Student: The target is a ribosomal protein eL8/eL30/eS12/Gadd45 domain-containing protein from the Terrabacteria group.

Target sequence: MKHSKLNRLGLAQVAGKLESGEDQVLKAIRSGQAKLVFVAQDASPRTQKKFKDKCSYYKIPINLDHDTLAISQALGKKRSICALTDPGFAKAFLD

Starting minibinder: SRKEAEYRLLERARVFAAPLARGLREGLRENAGDSEEARRNRRAIKQIADSYYEFIYRIEEEANQ

Folding the sequences together gives this model.
């Protein structure tokens, strides 16, 4: 998409400002490194609830606007869960 | 007009973000080793990605004023 903000997830990944996969994102949430969490809207209800609950507890914003295909294409590997770890990078998705 | 040129620049920058990220990821894979040259190259690649992200962000801020 020409105007998709999602195109920038790949840049964040290259810049070292993104974690992906369930275990890495949970670690980033618990350590305070996660600034915005993406969970695919087609992830299982159990997975969505797990991350919604964790993000609510740690007061981290969560984005459910994209499916696994869109997230995976942006990162160049199959992923349904990722997190931005830089507040400046996250700001582009929160405004 | 100036505003139209600004929107065209933003559109092109957004479109290019995906192929740029793909190329930079390949560069990281090619430079995954422990040599000093590989570490320098990975650092430069990360700086390019960071700078391009900020470039898009600045254009977006100006275009939406």
């Amino acid at each position: 998409m020409k105007h998709s903000k999602l195109n920038r997830l790949g840049l964040a990944q290259v810049a070292g400002k993104l974690e992906s996969g369930e275990d890495q994102v949970l670690k980033a949430i618990r350590s305070g490194q996660a600034k915005l969490v993406f969970v695919a809207q087609d992830a299982s209800p159990r997975t969505q609830k797990k991350f919604k609950d964790k993000c609510s507890y740690y007061k981290i914003p969560i984005n459910l606007d994209h499916d696994t295909l869109a997230i995976s294409q942006a990162l160049g590997k199959k992923r349904s869960i990722c997190a931005l770890t830089d507040p400046g990078f996250a700001k582009a998705f929160l405004d | 007009s100036r505003k139209e040129a600004e929107y065209r620049l933003l559109e092109r920058a957004r479109v290019f973000a995906a192929p740029l990220a793909r190329g930079l990821r390949e560069g990281l894979r090619e430079n995954a080793g422990d040599s000093e040259e590989a570490r320098r190259n990975r650092r430069a690649i990360k700086q390019i990605a960071d700078s391009y992200y900020e470039f898009i962000y600045r254009i977006e801020e100006e275009a939406n004023q």

Every structure and binding outcome here is predicted rather than measured.

With the starting design as the baseline, what does the binder mutation A21N do?

Tutor: A21, on helix 1, rests against target G10 and L11. With asparagine, the design is far less likely to bind, by the model, and has no reliable placement. Glycine lets a helix approach closely, probably leaving little room for a larger, polar group.

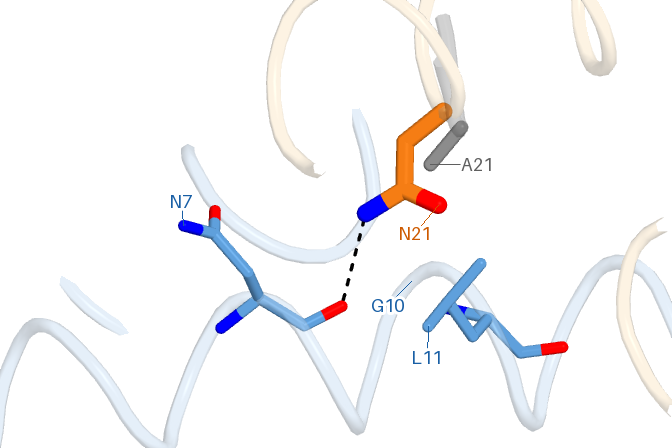
A21N, with the old side chain in gray, the new one in orange, and target N7, G10 and L11 in blue. The close-ups each come from a single predicted structure, whose polar contacts are dashed; the text counts only contacts that most of the models share.

Student: What about A17F?

Tutor: A17, a turn earlier, touches target N7. The model makes binding much less likely. No convincing complex forms, perhaps because the rigid ring cannot fit where a methyl group sits.

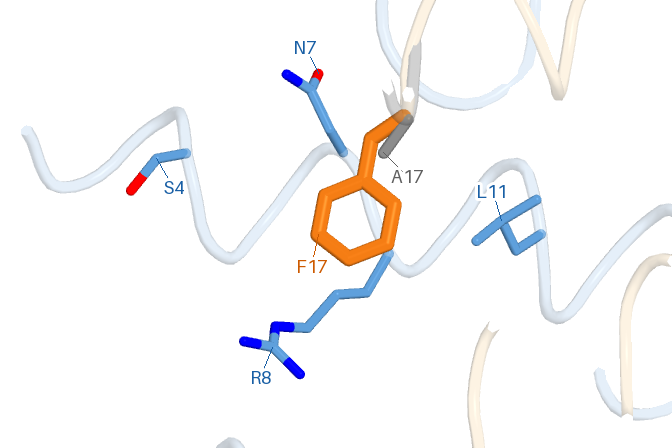
A17F beside target S4, N7, R8 and L11.

Student: And E60K?

Tutor: E60, on helix 2, forms a salt bridge with target R8. Reversing its charge leaves the design far less likely to bind in the prediction. Its position is uncertain, but lysine would plausibly repel that arginine.

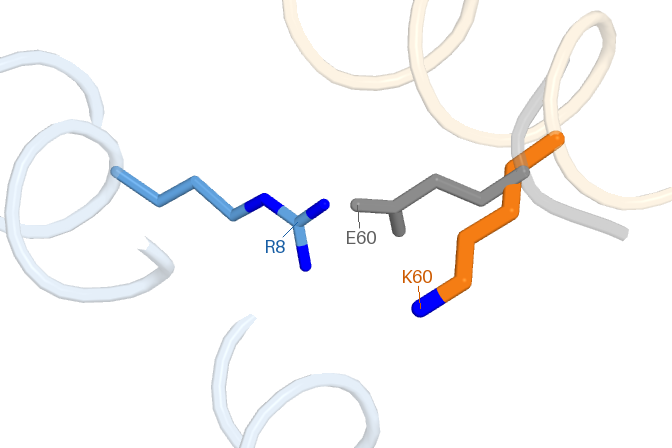
E60K and target R8.

Student: How does I56Q fare?

Tutor: I56, on helix 2, lies against target R8. This design is less likely to bind, by the model. Glutamine only grazes target R8 and L11, while binder A21 loses target L11 and binder Y53 loses target A92. A hydrophobic side chain probably suits arginine's hydrocarbon stem better.

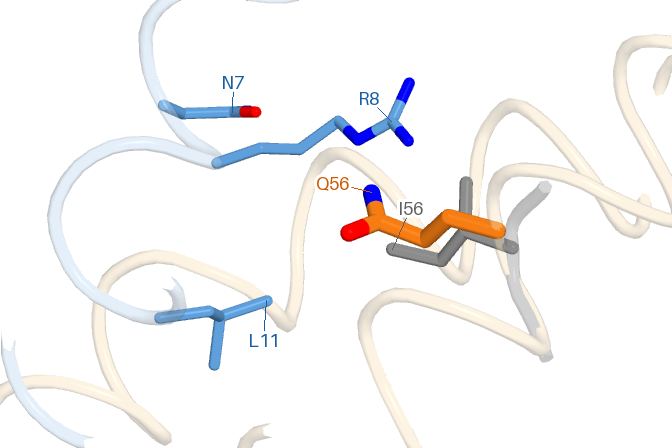
I56Q near target N7, R8 and L11.

Student: What happens with A49M?

Tutor: A49, on helix 2, nestles among target L11, V14 and A15. Binding becomes far less likely, according to the model, with no trustworthy arrangement of the chains. Methionine is hydrophobic like that patch, but presumably too long for the space.

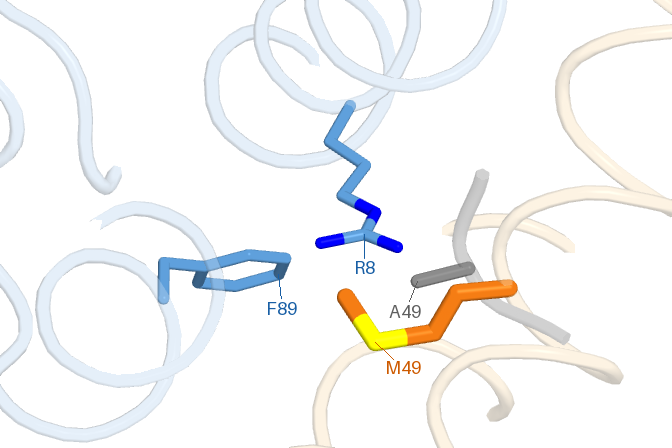
A49M, with the old binder laid onto the new pose, and target R8 and F89.

Student: What about R14K/A21V?

Tutor: On helix 1, R14 hydrogen-bonds to target H3, makes a backbone hydrogen bond with target N7, and sits near the similarly charged target R8. A21 touches target G10 and L11. The model rates this design less likely to bind. K14 rests against target H3 without those hydrogen bonds and remains near R8. Valine keeps alanine's partners, but binder A17, L20 and D50 lose contacts. It may wedge the surfaces apart, though neither mutation can be blamed separately.

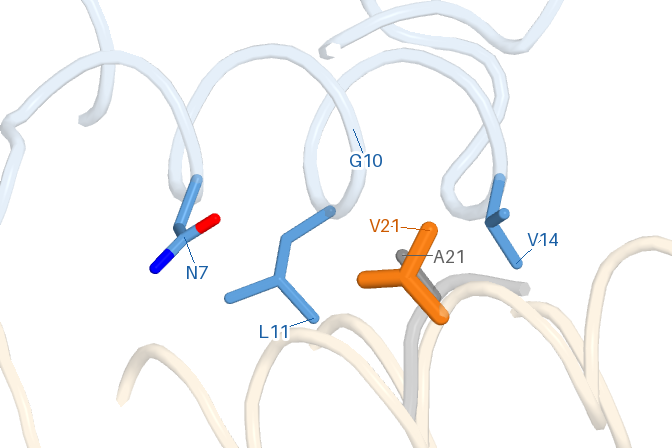
A21V with target N7, G10, L11 and V14.

Student: And A17M?

Tutor: A17 again starts against target N7. By the model, methionine makes binding less likely. It reaches target N7, R8 and L11, and binder Y53 gains contact with target G88. However, binder L20 and A21 lose target L11, and binder R14 loses its backbone hydrogen bond. Bulk here seems to disturb the neighbors, with flexible methionine costing less than phenylalanine.

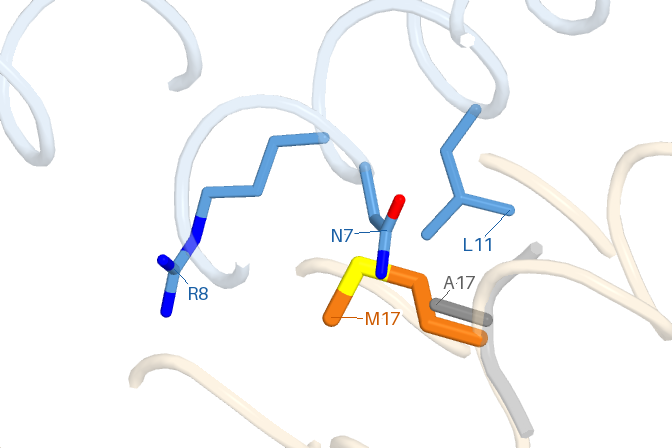
A17M beside target N7, R8 and L11.

Student: What does Y53N do?

Tutor: Y53, on helix 2, contacts target R8, F89 and A92 and hydrogen-bonds to the backbone of F89. The design is far more likely to bind, by the model, and becomes the baseline. Asparagine makes side-chain and backbone hydrogen bonds to target R8, bonds to the backbone of target G88, and still touches F89. Binder R14 gains target S4 and K5, while binder D50 loses target F89. The compact amide probably allows a better fit while supplying hydrogen bonds.

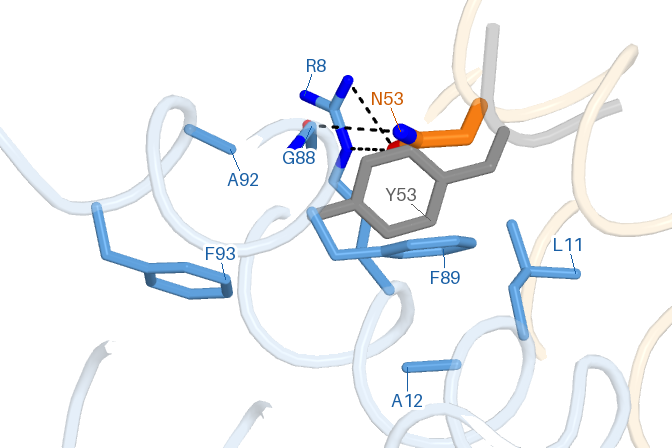
Y53N among target residues including R8, G88, F89 and A92.

Student: With N53 in place, what about K46F?

Tutor: K46, on helix 2, leans on target A15. The predicted chance of binding falls sharply. The model cannot place the binder with confidence, so no contacts explain the drop.

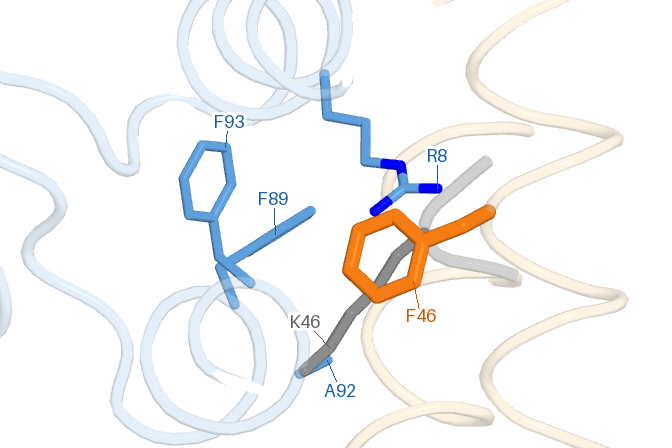
K46F, with the old binder laid onto the new pose, and target R8, F89, A92 and F93.

Student: And R25Q?

Tutor: In this baseline, R25 on helix 1 hydrogen-bonds to target Q13. The model finds binding about as likely, so the baseline stays. Glutamine touches target V14 instead, suggesting that the hydrogen bond is dispensable.

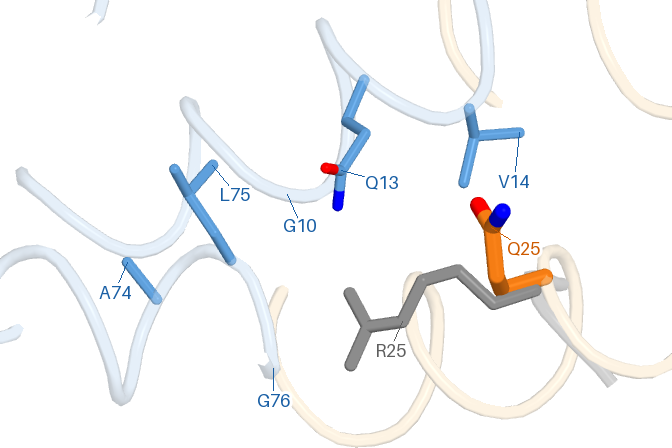
R25Q near target residues including Q13, V14 and A74.

Student: How about R14Q?

Tutor: R14 now touches target S4 and K5 and has its backbone hydrogen bond to target N7, but its charge lies close to target K5 and R8. This design is more likely to bind, by the model, and is the new baseline. Glutamine keeps those contacts and hydrogen-bonds to target R8. The likely benefit is exchanging repulsion, which lysine retains, for a favorable polar contact.

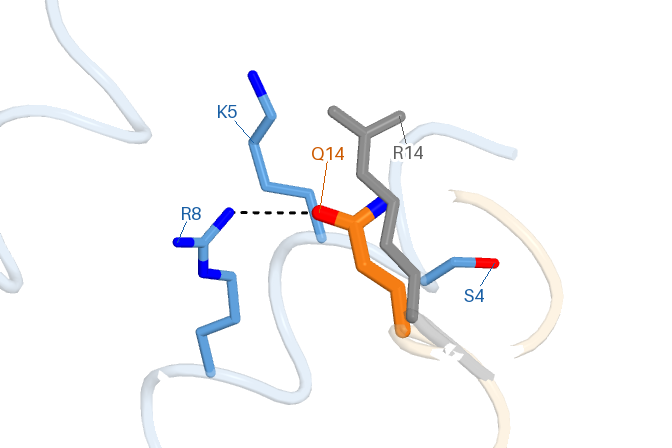
R14Q with target S4, K5 and R8.

Student: What does I56L do?

Tutor: I56 sits against target R8. The modelled likelihood of binding is essentially unchanged, and isoleucine stays. Leucine makes the same contact, although binder N53 loses a hydrogen bond to that arginine. Either hydrophobic shape seems adequate.

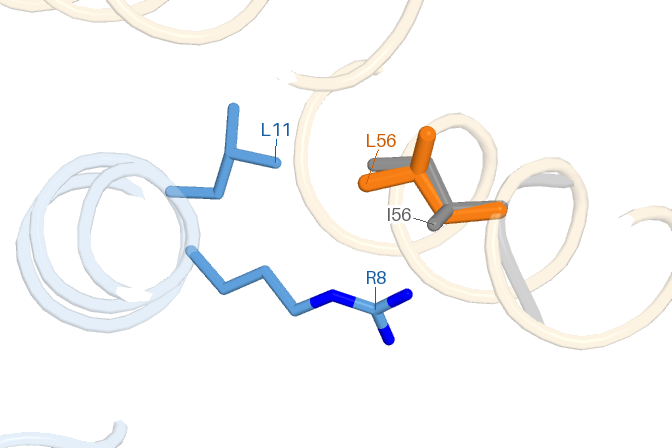
I56L beside target R8 and L11.

Student: And I45W/A49Y?

Tutor: I45, on helix 2, just brushes target V14, while A49 meets target L11, V14 and A15. The model judges the pair much less likely to bind and offers no dependable complex. Crowding at binder position 49 would agree with A49M, but tryptophan may contribute too.

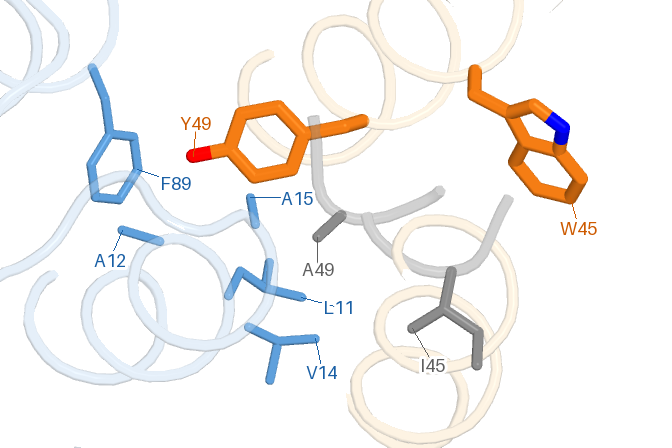
I45W/A49Y with target L11, A12, V14, A15 and F89.

Student: What about I45M/K46F?

Tutor: I45 skims target V14, and K46 touches target A15. Binding is less likely, by the model. M45 remains a marginal contact, while F46 lies against target V14 and A15, so the contacts do not explain the loss. Both designs with F46 fall behind, but their baselines differ, so the milder drop here cannot be credited to methionine.

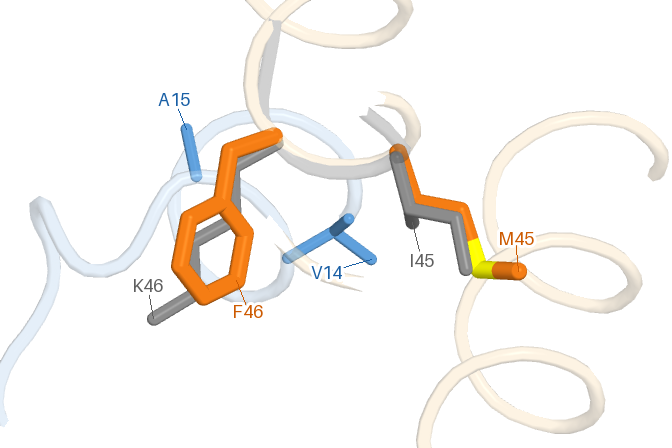
I45M/K46F beside target V14 and A15.

Student: How does D50V/Y57D fare?

Tutor: Both are on helix 2, where D50 now forms a salt bridge with target K17 and Y57 rests against target K91. The model calls this design more likely to bind, and it becomes the baseline. V50 meets target F89 and D57 forms salt bridges with target R8 and K91, while binder N53 loses its bond to target G88. Hydrophobic packing and charge pairing could both help, but their shares cannot be separated.

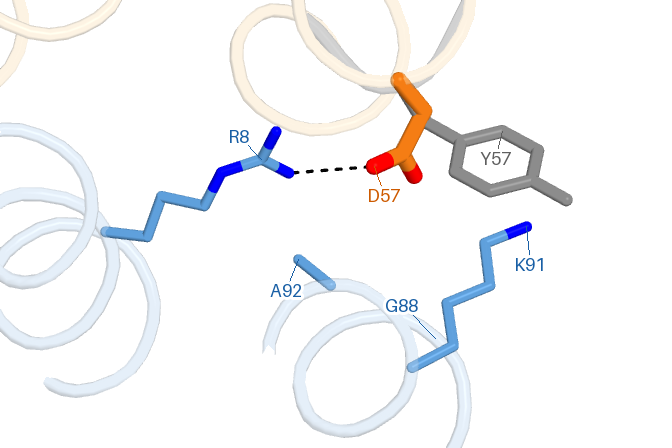
Y57D with target R8, G88, K91 and A92.

Student: What does I56L do on this baseline?

Tutor: I56 still contacts target R8. Leucine leaves the design about as likely to bind, by the model, and is not kept. It preserves that contact, and binder N53 regains its bond to the backbone of target G88, with no evident benefit.

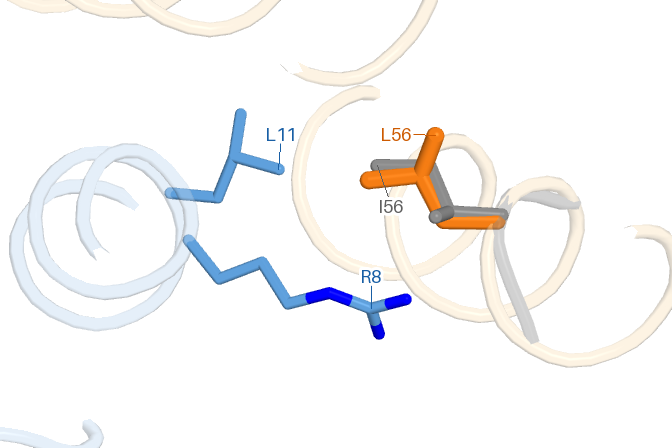
I56L with target R8 and L11.

Student: And E60Q?

Tutor: E60 now forms salt bridges with target K5 and R8. The predicted chance of binding holds roughly steady, so the baseline keeps glutamate. Glutamine hydrogen-bonds to target R8, and binder L20 loses target L11. A neutral residue seems acceptable where a positive one fares badly, though binder D57, absent from the E60K design, may be compensating.

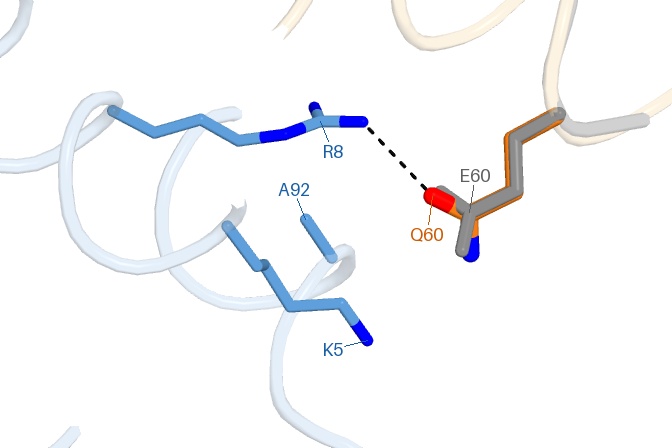
E60Q near target K5, R8 and A92.

Student: Which design is best overall?

Tutor: The one carrying R14Q/D50V/Y53N/Y57D. By the model, it is far more likely to bind than the starting design, and its interface is predicted with confidence.

Its sequence: SRKEAEYRLLERAQVFAAPLARGLREGLRENAGDSEEARRNRRAIKQIAVSYNEFIDRIEEEANQ

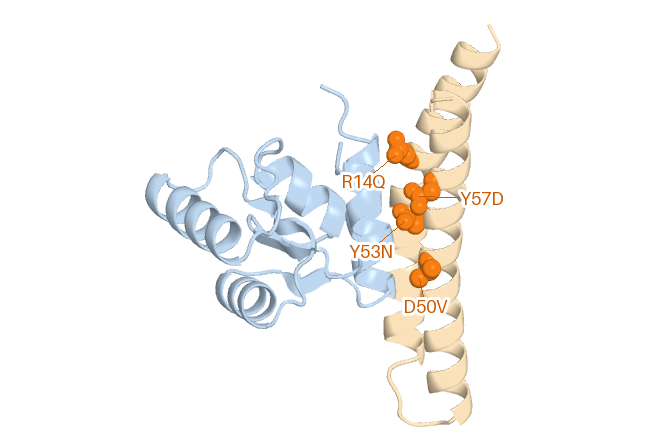
The whole final complex, with the target in pale blue, the binder in pale orange, and side chains that differ from the start as orange spheres.

Student: What does this target want from a binder?

Tutor: The predictions favor a close fit over target N7, G10, L11 and V14, with alanine at binder positions 17, 21 and 49. Binder L20, L24, L28 and Y52 add hydrophobic contacts around them, though no mutation probes their importance.

Around the positive target residues K5, R8 and K91, the predictions favor amides and acids on the binder: asparagine at 53, the largest single gain, glutamine at 14, and glutamate or glutamine at 60. Aspartate at 57 is favored jointly with valine at 50, which faces target F89. Binder position 56 suits isoleucine or leucine against target R8, while 25 accepts arginine or glutamine.

On the binder, the predictions argue against larger side chains at 17, 21 and 49, positive charge at 14 and 60, glutamine at 56, and phenylalanine at 46.